# Shaping an antibody Fv against a bacterial HPt domain-containing protein

The target, a bacterial HPt domain-containing protein: MTIKECYEAMGADYQNVLNRFPNEAFIKKFVLKFLDDNSYANLKEAIAAGNVEEAFRAAHTLKGVCLNLGFDNLYKASSAITEIFRAGELAGAEEAFEEVEKQYNITVNAIKAM

The starting Fv (heavy chain H: and light chain L:, each numbered sequentially): VH: QVQLQESGPGLVKPSETLSLTCTVSGFSMDRYSIHWVRQAPGKGLEWLGVILYTGNSHYNTPFTSRLTISVDTSKNQFSLKLSSVTAADTAVYYCARARFGPLDHWGQGTLVTVSS VL: EIVLTQSPDFQSVTPKEKVTITCRASQSISKQLHWYQQKPDQSPKLLIKHASTLESGIPSRFSGSGSGTDFTLTINSLEAEDAATYYCQQNYKQPFTFGQGTKLEIK

Backbone model:
């Protein structure tokens, strides 16, 4: 699966990413590095522990990484849950986290198929 | 069905180590944390600490030098060890699970008496 | 650490009356406050989560309100089986803490 097909599989716009990076090899390198990102695992742990401060930090980091890589759907999901945690709350986060988990799995599976 | 069950000796001598086990079933361990909470006779609830299935743990400040919480995921078991016990450690000990904050299921509790 | 102060410590109440229990946090905890009921010789039971959400299986006569520092548990039309000790608990910041408890007895 090509890098273009990878972005299409995750529901993102590869052309917008091409406009922001020097070349395709650069994009592919950082997309593969996402498999080493810990912010999703940290978010999952913070939610389990009920630690609102750490949940915000992890979600905000994931949002930033997704923005930089153009992972549009995971960006939208992580942005939504970040705003819940910014208010200092875990209330109402369960549905938002289900969406983060869904989009994370879609994104990671697309990258692994490359 | 969600179940948590505390077990351990009911009597511990002063200066020795209190050792308890919480056996869990009916839920995905990787999505929840396990908390230990105790209640001295006639007193309120005291949070001792939390552990994740990964082994990551956090303890209440007064207990950081005496408390160890651990997990054996192959046995669905969480363990508590409290060293150098005194009569002040006499309590009912509970394990409870949480996700998104509240402790939504509790074990039945086990009474530990510290006495010579 | 975040101190939760409940009021009153004890209340003797008549069946069918409305009962109000308060919990005050030493700093803002947003809505990260939960209410538990503990009957004699039993484990605590979750009643209200995130200040105002009723836990599944809990009678609708129980309700919760508040945000920030001031929280209220309300029992509308008290029943004899509601005689228990009630605790608030926060998960905003570790170490997690409980209020000192409010004991309700039936008069």
């Amino acid at each position: 699966m090509t890098i273009k097909e990878c972005y299409e599989a995750m529901g993102a716009d590869y052309q917008n990413v091409l406009n922001r990076f020097p070349n395709e090899a650069f994009i592919k390198k950082f997309v593969l590095k996402f498999l080493d990102d810990n912010s999703y695992a940290n978010l999952k742990e913070a939610i389990a522990a009920g630690n609102v401060e750490e949940a915000f930090r992890a979600a905000h980091t994931l949002k930033g990484v997704c923005l930089n890589l153009g992972f549009d759907n995971l960006y939208k999901a992580s942005s939504a849950i970040t705003e819940i945690f910014r208010a200092g709350e875990l209330a109402g986060a369960e549905e938002a986290f289900e969406e983060v988990e869904k989009q994370y799995n879609i994104t990671v599976n697309a990258i692994k198929a490359m | 069905q969600v179940q948590l069950q505390e077990s351990g000796p009911g009597l511990v001598k002063p200066s020795e180590t209190l050792s308890l086990t919480c056996t869990v079933s009916g839920f995905s361990m990787d999505r929840y944390s396990i908390h230990w909470v105790r209640q001295a006779p006639g007193k309120g609830l005291e949070w001792l600490g939390v552990i994740l299935y990964t082994g990551n743990s956090h303890y209440n400040t007064p207990f950081t030098s005496r408390l160890t919480i651990s997990v054996d995921t192959s046995k669905n078991q969480f363990s508590l060890k409290l060293s150098s016990v005194t009569a002040a450690d006499t309590a009912v000990y509970y394990c409870a699970r949480a996700r998104f904050g509240p402790l939504d299921h509790w074990g039945q509790g086990t009474l530990v008496t510290v006495s010579s | 650490e975040i101190v939760l102060t409940q009021s009153p410590d004890f209340q003797s109440v008549t069946p069918k009356e409305k009962v109000t229990i308060t919990c005050r946090a030493s700093q803002s905890i947003s809505k990260q406050l939960h209410w538990y009921q503990q009957k004699p010789d039993q484990s605590p039971k979750l009643l209200i989560k995130h200040a105002s959400t009723l836990e599944s299986g809990i009678p609708s006569r129980f309700s919760g309100s508040g945000s920030g520092t001031d929280f209220t548990l309300t029992i509308n039309s008290l029943e004899a089986e509601d005689a228990a000790t009630y605790y608030c608990q926060q998960n905003y910041k570790q170490p997690f803490t409980f209020g000192q408890g409010t004991k309700l007895e039936i008069k």

All structures and binding effects described here are computed rather than measured.

## 1. H:D30->Y/L:K31->Q

H:D30->Y/L:K31->Q likely disfavors complex formation. In the starting design, H:D30 in CDR-H1 forms a salt bridge with target K44, and L:K31 in CDR-L1 rests against target E89. Each swap removes a charge that complements its target neighbor, a plausible cause of the loss, though the variant cannot be placed reliably on the target. The starting design remains the running best.

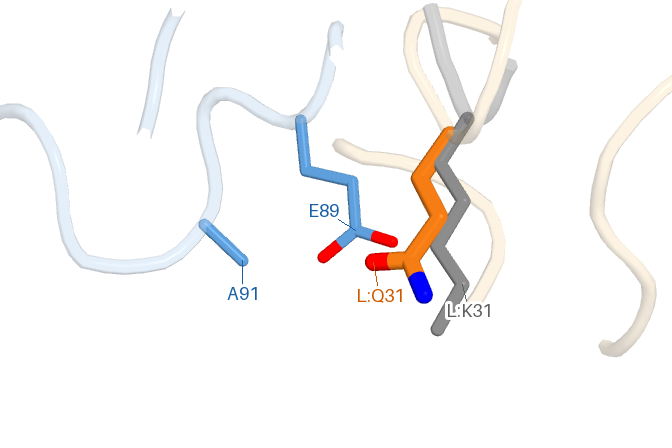
L:K31->Q near target E89 and A91, with the old side chain gray, the new one orange and target residues blue. Dashes in these pictures mark polar contacts in a single prediction; the description keeps to bonds found in a majority of the models.

## 2. H:R99->E/L:S30->M/L:N91->S

With H:R99->E/L:S30->M/L:N91->S, predicted binding weakens sharply. H:R99 in CDR-H3 only grazes the target, but L:S30 and L:N91 hydrogen-bond to the backbone of target A87 and G50, respectively. Methionine lacks serine's hydroxyl, and serine may be too short to replace asparagine. Without a dependable model of the new complex, both explanations remain guesses.

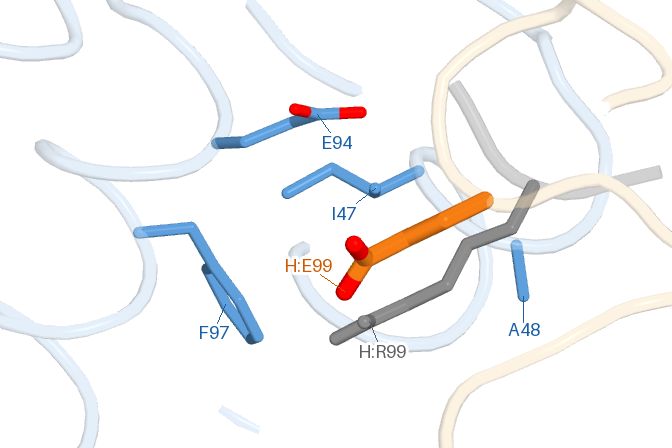
H:R99->E with target I47, A48, E94 and F97.

## 3. H:R99->F/H:G101->L/L:Q32->Y

Given H:R99->F/H:G101->L/L:Q32->Y, computed binding drops steeply. H:G101 in CDR-H3 lightly touches target G50, while L:Q32 lies against target V52 and L90. Larger side chains could crowd this area, but no trustworthy pose emerges to show which swap matters.

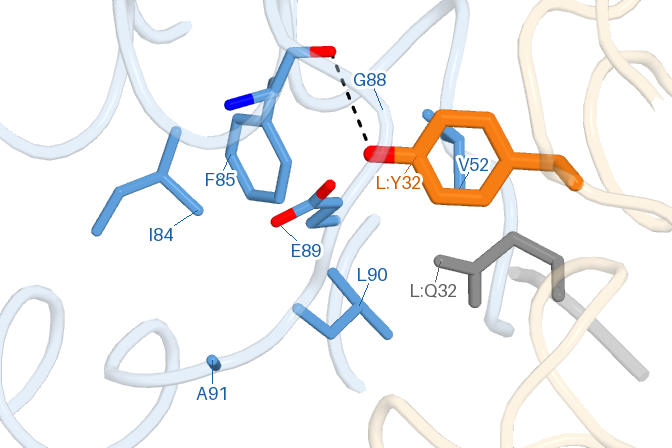
L:Q32->Y among target residues including V52, E89 and L90.

## 4. H:N56->R/H:F100->L

Once H:N56->R/H:F100->L is introduced, the Fv is predicted to bind about as tightly as before. In CDR-H2, arginine turns a hydrogen bond with target E45 into a salt bridge. Leucine keeps H:F100's backbone hydrogen bond with target I47 and its packing against I47, A93 and E94, and also reaches L90. Elsewhere, L:S30 loses its bond to target A87. Leucine seems an adequate hydrophobic substitute here, but neither swap is kept.

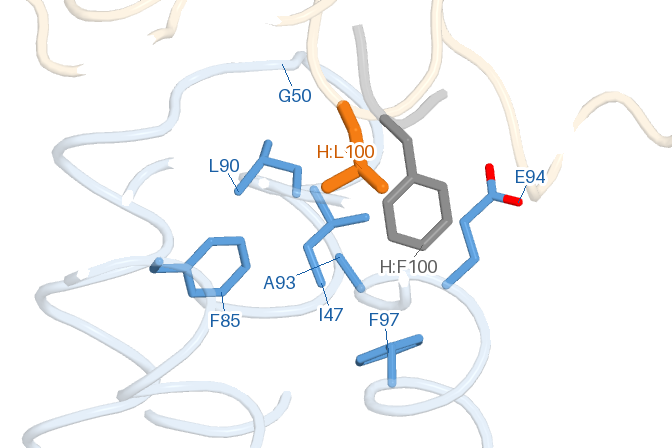
H:F100->L among target residues including I47, L90, A93 and E94.

## 5. H:S57->A/H:H58->K

If the binder acquires H:S57->A/H:H58->K, the complex is expected to be about as stable as before. Neither CDR-H2 position makes lasting contact with the target, before or after, which probably explains the indifference. The running best is unchanged.

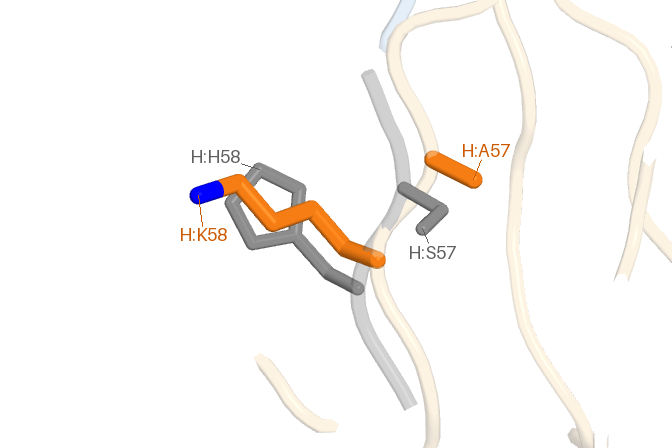
H:S57->A/H:H58->K, with no target residue near enough to draw.

## 6. H:Y32->L/L:K31->M

H:Y32->L/L:K31->M likely leaves complex formation about the same. H:L32 grazes target A48 as tyrosine does, and L:M31 contacts target G88 as well as E89. Elsewhere, H:R31 picks up target F97 and L:Y92 engages target V52 and E53, while the salt bridge to target K44 and the hydrogen bonds to I47 and A87 disappear. Gains and losses appear to cancel, and the swaps are set aside.

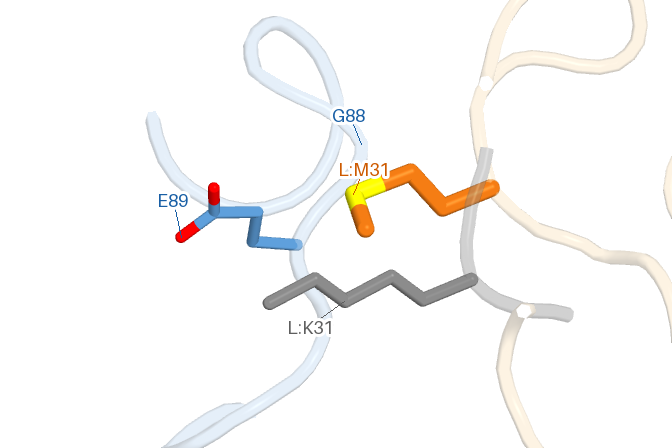
L:K31->M beside target G88 and E89.

## 7. H:N56->P/H:R99->Q

With H:N56->P/H:R99->Q, modelled binding weakens. Proline cannot donate the hydrogen bond that H:N56 gives target E45, and it also constrains the loop's backbone. H:Q99 keeps arginine's faint contact with target I47 and A48 but no longer reaches F97. Either change could be responsible.

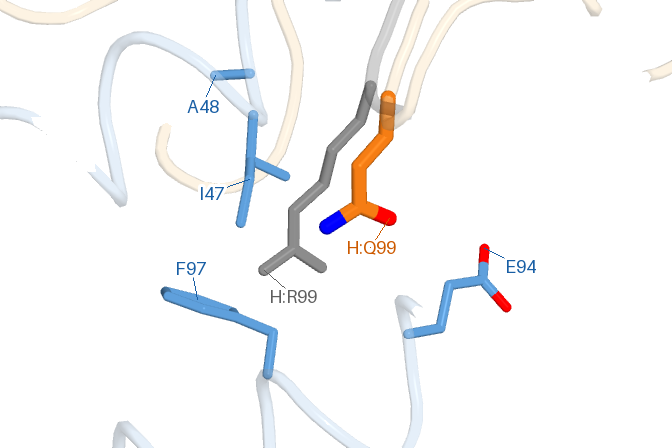
H:R99->Q with target I47, A48, E94 and F97.

## 8. H:S33->L/H:G101->A

Predicted binding, given H:S33->L/H:G101->A, drops greatly. H:S33 in CDR-H1 hydrogen-bonds to the backbone of target A48, which a leucine side chain cannot do. Both swaps also add bulk where the target helix ends and turns at G50. Crowding is a reasonable inference, although the variant's binding geometry is uncertain.

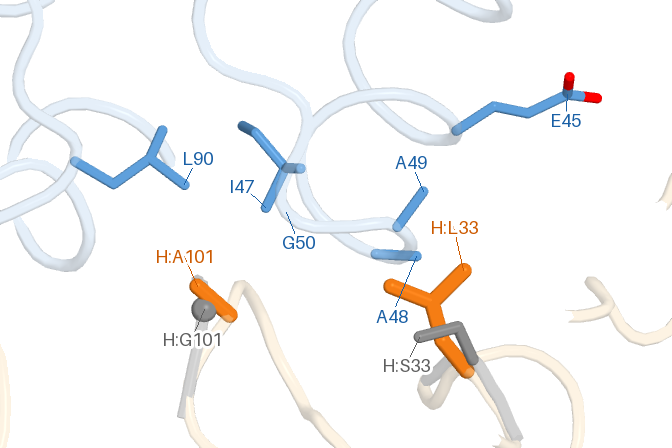
H:S33->L/H:G101->A laid onto the earlier design's pose, near target residues including A48, A49 and G50.

## 9. H:R99->Y/L:F96->Y

Once H:R99->Y/L:F96->Y is introduced, the Fv becomes a tighter binder in the prediction. H:Y99 packs against target I47, which arginine only brushes. In CDR-L3, L:F96 skims target A49 and G50, whereas tyrosine, with its added hydroxyl, hydrogen-bonds to their backbone. Both swaps turn marginal contacts into definite ones, so either may contribute. This design becomes the running best.

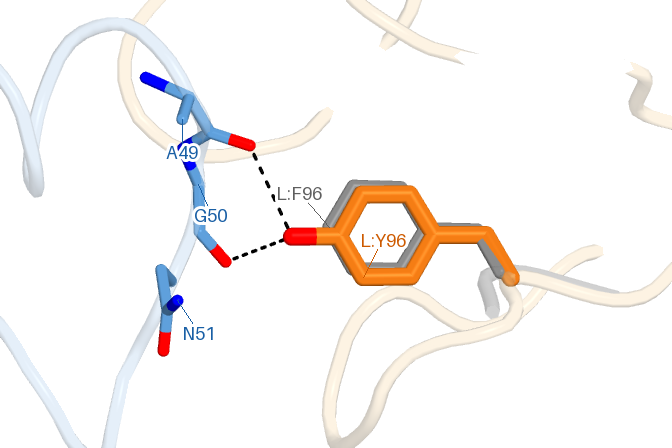
L:F96->Y beside target A49, G50 and N51.

## 10. H:Y32->W/H:L52->V/L:Q32->N

Assuming the binder acquires H:Y32->W/H:L52->V/L:Q32->N, the complex is expected to be more stable. H:W32 still only grazes target A48. H:V52 keeps leucine's packing against target E45, A48 and A49, and neighboring H:Y53 now settles onto target K44, E45 and A48, perhaps because valine leaves more room.

L:N32 retains target V52 but gives up glutamine's contacts with E89 and L90. The salt bridge to target K44 also goes, along with other light-chain contacts to E89 and A91. Such mixed changes explain the gain only partly. All three swaps are carried forward.

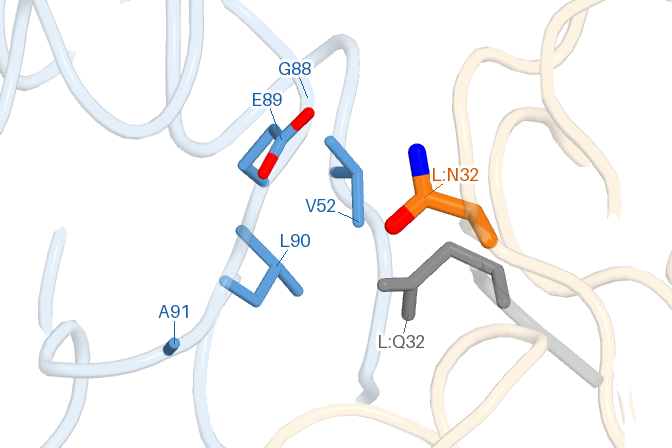
L:Q32->N with target V52, G88, E89, L90 and A91.

## 11. H:T54->H/L:N91->Y/L:K93->Y

H:T54->H/L:N91->Y/L:K93->Y likely disfavors complex formation strongly. H:T54 hydrogen-bonds to target E45, whereas histidine makes no stable contact, and H:Y53 loses its packing too. L:Y91 trades asparagine's bonds to the backbone of target G50 and V52 for packing against L90. L:Y93 adds a hydrogen bond to target E53, apparently too little to offset the lost polar contacts. The trial 10 design remains the running best.

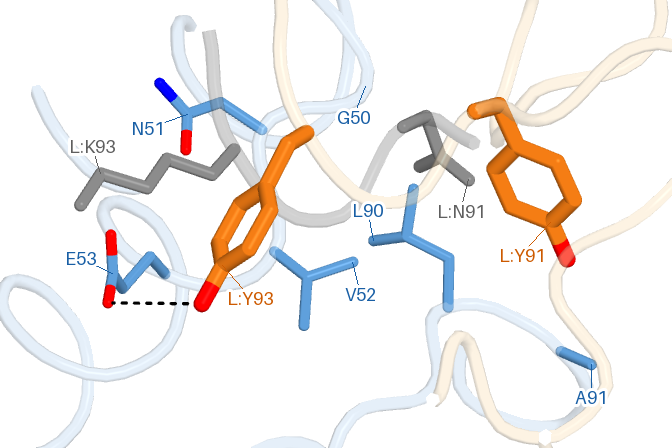
L:N91->Y/L:K93->Y near target residues including G50, V52, E53 and L90.

## 12. H:H35->M/L:Y92->Q

With H:H35->M/L:Y92->Q, predicted binding improves. Methionine, like histidine, has only a glancing contact with target A49. L:Q92 loses tyrosine's packing against target V52 and E53 and its backbone bond with E53, and other CDR-L3 contacts thin out. Meanwhile, H:D30 gains a backbone hydrogen bond to target K44, and H:Y53 bonds to the backbone of target E45. The contacts at the swapped positions do not explain the improvement. Both swaps join the running best.

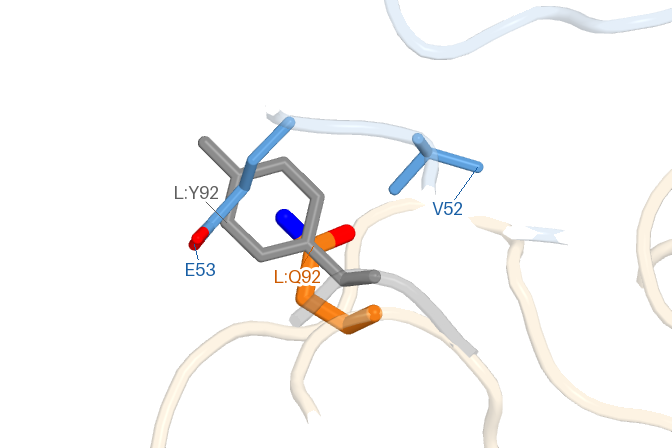
L:Y92->Q beside target V52 and E53.

## 13. H:R31->H/H:W32->Y/H:N56->S

Given H:R31->H/H:W32->Y/H:N56->S, computed binding rises. H:H31 replaces arginine's salt bridge to target E101 with a hydrogen bond and packs against both K44 and E101. H:Y32 restores the original residue, still grazing target A48, while H:S56 gives up the hydrogen bond to target E45.

Nearby, H:D30 regains its salt bridge with target K44, and H:S33 closes onto A48 as H:V52 leaves A48 and A49. A better-seated CDR-H1 may outweigh the losses in CDR-H2. All three swaps are kept.

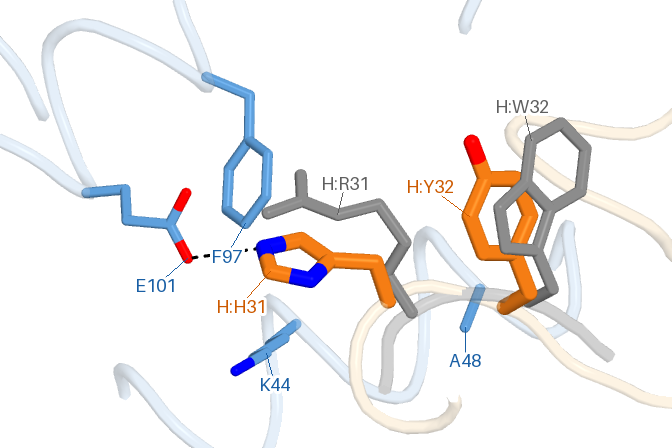
H:R31->H/H:W32->Y with target K44, A48, F97 and E101.

## 14. H:F100->Y/H:G101->I/L:S30->N

Once H:F100->Y/H:G101->I/L:S30->N is introduced, the Fv is predicted to be a much weaker binder. In the running best, H:F100 nestles among target I47, L90, A93, E94 and F97. Tyrosine loses L90, F97 and the backbone bond with I47. H:I101 finds no steady contact, and L:N30 lies against target G88 instead of E89. A hydroxyl in a largely nonpolar patch, or bulk in place of glycine, may displace CDR-H3.

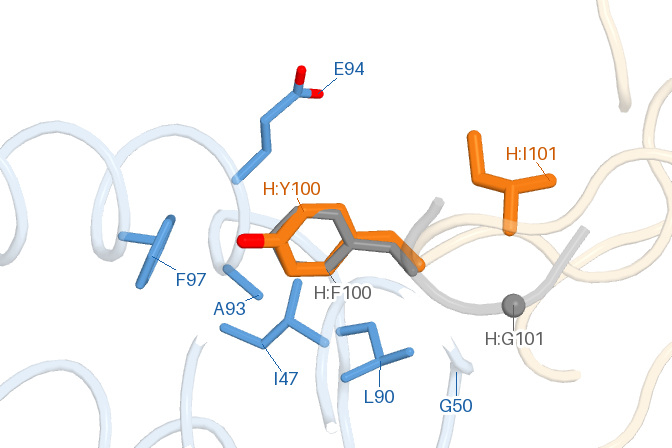
H:F100->Y/H:G101->I with target I47, G50, L90, A93, E94 and F97.

## 15. H:D30->S/H:S56->D/L:N91->V

If the binder acquires H:D30->S/H:S56->D/L:N91->V, the complex is expected to be far less stable. H:S30 reduces the salt bridge with target K44 to a hydrogen bond. H:D56 puts a negative charge beside target E45, and L:V91 touches target G50 without bonding to its backbone. Each is a plausible cost, and their shares cannot be separated.

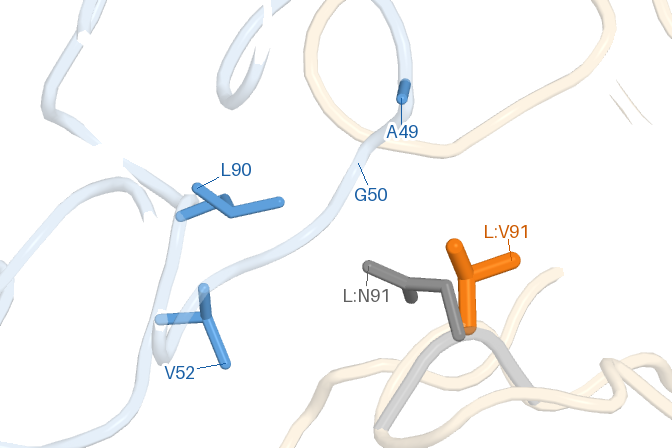
L:N91->V with target A49, G50, V52 and L90.

## 16. H:V50->I/H:F100->I

H:V50->I/H:F100->I likely disfavors complex formation by a wide margin. H:I50 in CDR-H2 contacts target A49 as valine does, and H:I100 keeps phenylalanine's contacts except for target F97. H:D30 and H:S33 lose packing against the target helix while H:Y53 gains some.

Losing F97 is an incomplete explanation, since H:L100 is tolerated without that contact in trial 4, albeit in a different background. Isoleucine's branching near the backbone, or extra bulk beside target A49, may disturb the fit.

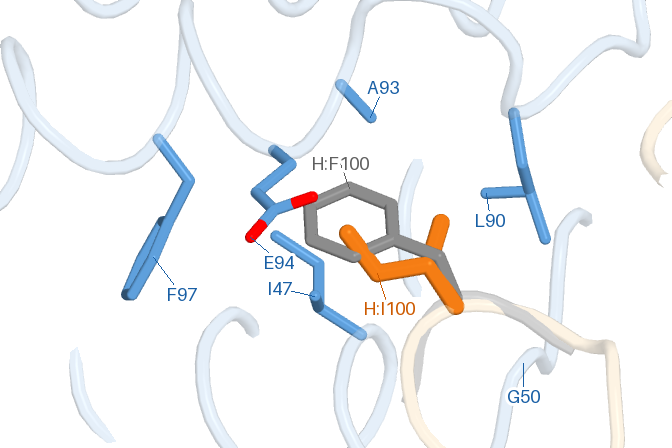
H:F100->I with target I47, G50, L90, A93, E94 and F97.

## What the target wants from a binder

The best design overall comes from trial 13: VH: QVQLQESGPGLVKPSETLSLTCTVSGFSMDHYSIMWVRQAPGKGLEWLGVIVYTGSSHYNTPFTSRLTISVDTSKNQFSLKLSSVTAADTAVYYCARAYFGPLDHWGQGTLVTVSS VL: EIVLTQSPDFQSVTPKEKVTITCRASQSISKNLHWYQQKPDQSPKLLIKHASTLESGIPSRFSGSGSGTDFTLTINSLEAEDAATYYCQQNQKQPYTFGQGTKLEIK

It carries H:R31->H/H:H35->M/H:L52->V/H:N56->S/H:R99->Y and L:Q32->N/L:Y92->Q/L:F96->Y. Its predicted binding is far better than that of the starting Fv, and its interface is modelled with confidence.

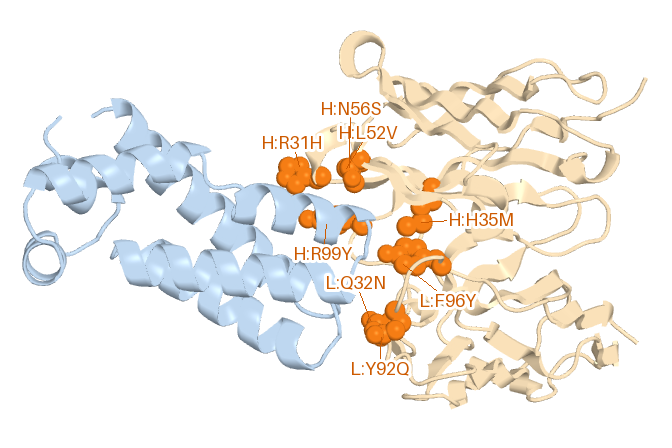
The whole final complex, with the target pale blue, the binder pale orange and side chains that differ from the start as orange spheres.

The predictions favor a binder that grips the target helix from K44 to A49 and hydrogen-bonds to the backbone where that helix turns into a loop. Because the swaps come in groups, preferences at single positions are inferences.

Along the helix, they favor acidic H:D30 opposite target K44, a polar ring at H:H31 between K44 and E101, a hydroxyl at H:T54 for E45, and compact hydrophobic residues at H:V50 and H:V52. At the turn, they favor hydrogen-bond donors of suitable reach: H:S33 for target A48, L:N91 for G50, and L:Y96 for A49 through N51. H:F100 covers the largely nonpolar target patch around I47, L90, A93 and F97, with aromatic H:Y99 alongside. In CDR-L1, polar L:S30, L:K31 and L:N32 meet target G88 and E89.

The predictions argue against enlarging H:G101 or replacing L:N91, since every variant that does either fares far worse. On thinner evidence, they also discourage bulk at H:S33 or H:T54, removing the charge of H:D30, tyrosine or isoleucine in place of H:F100, and proline or an acidic side chain in place of H:S56, next to target E45.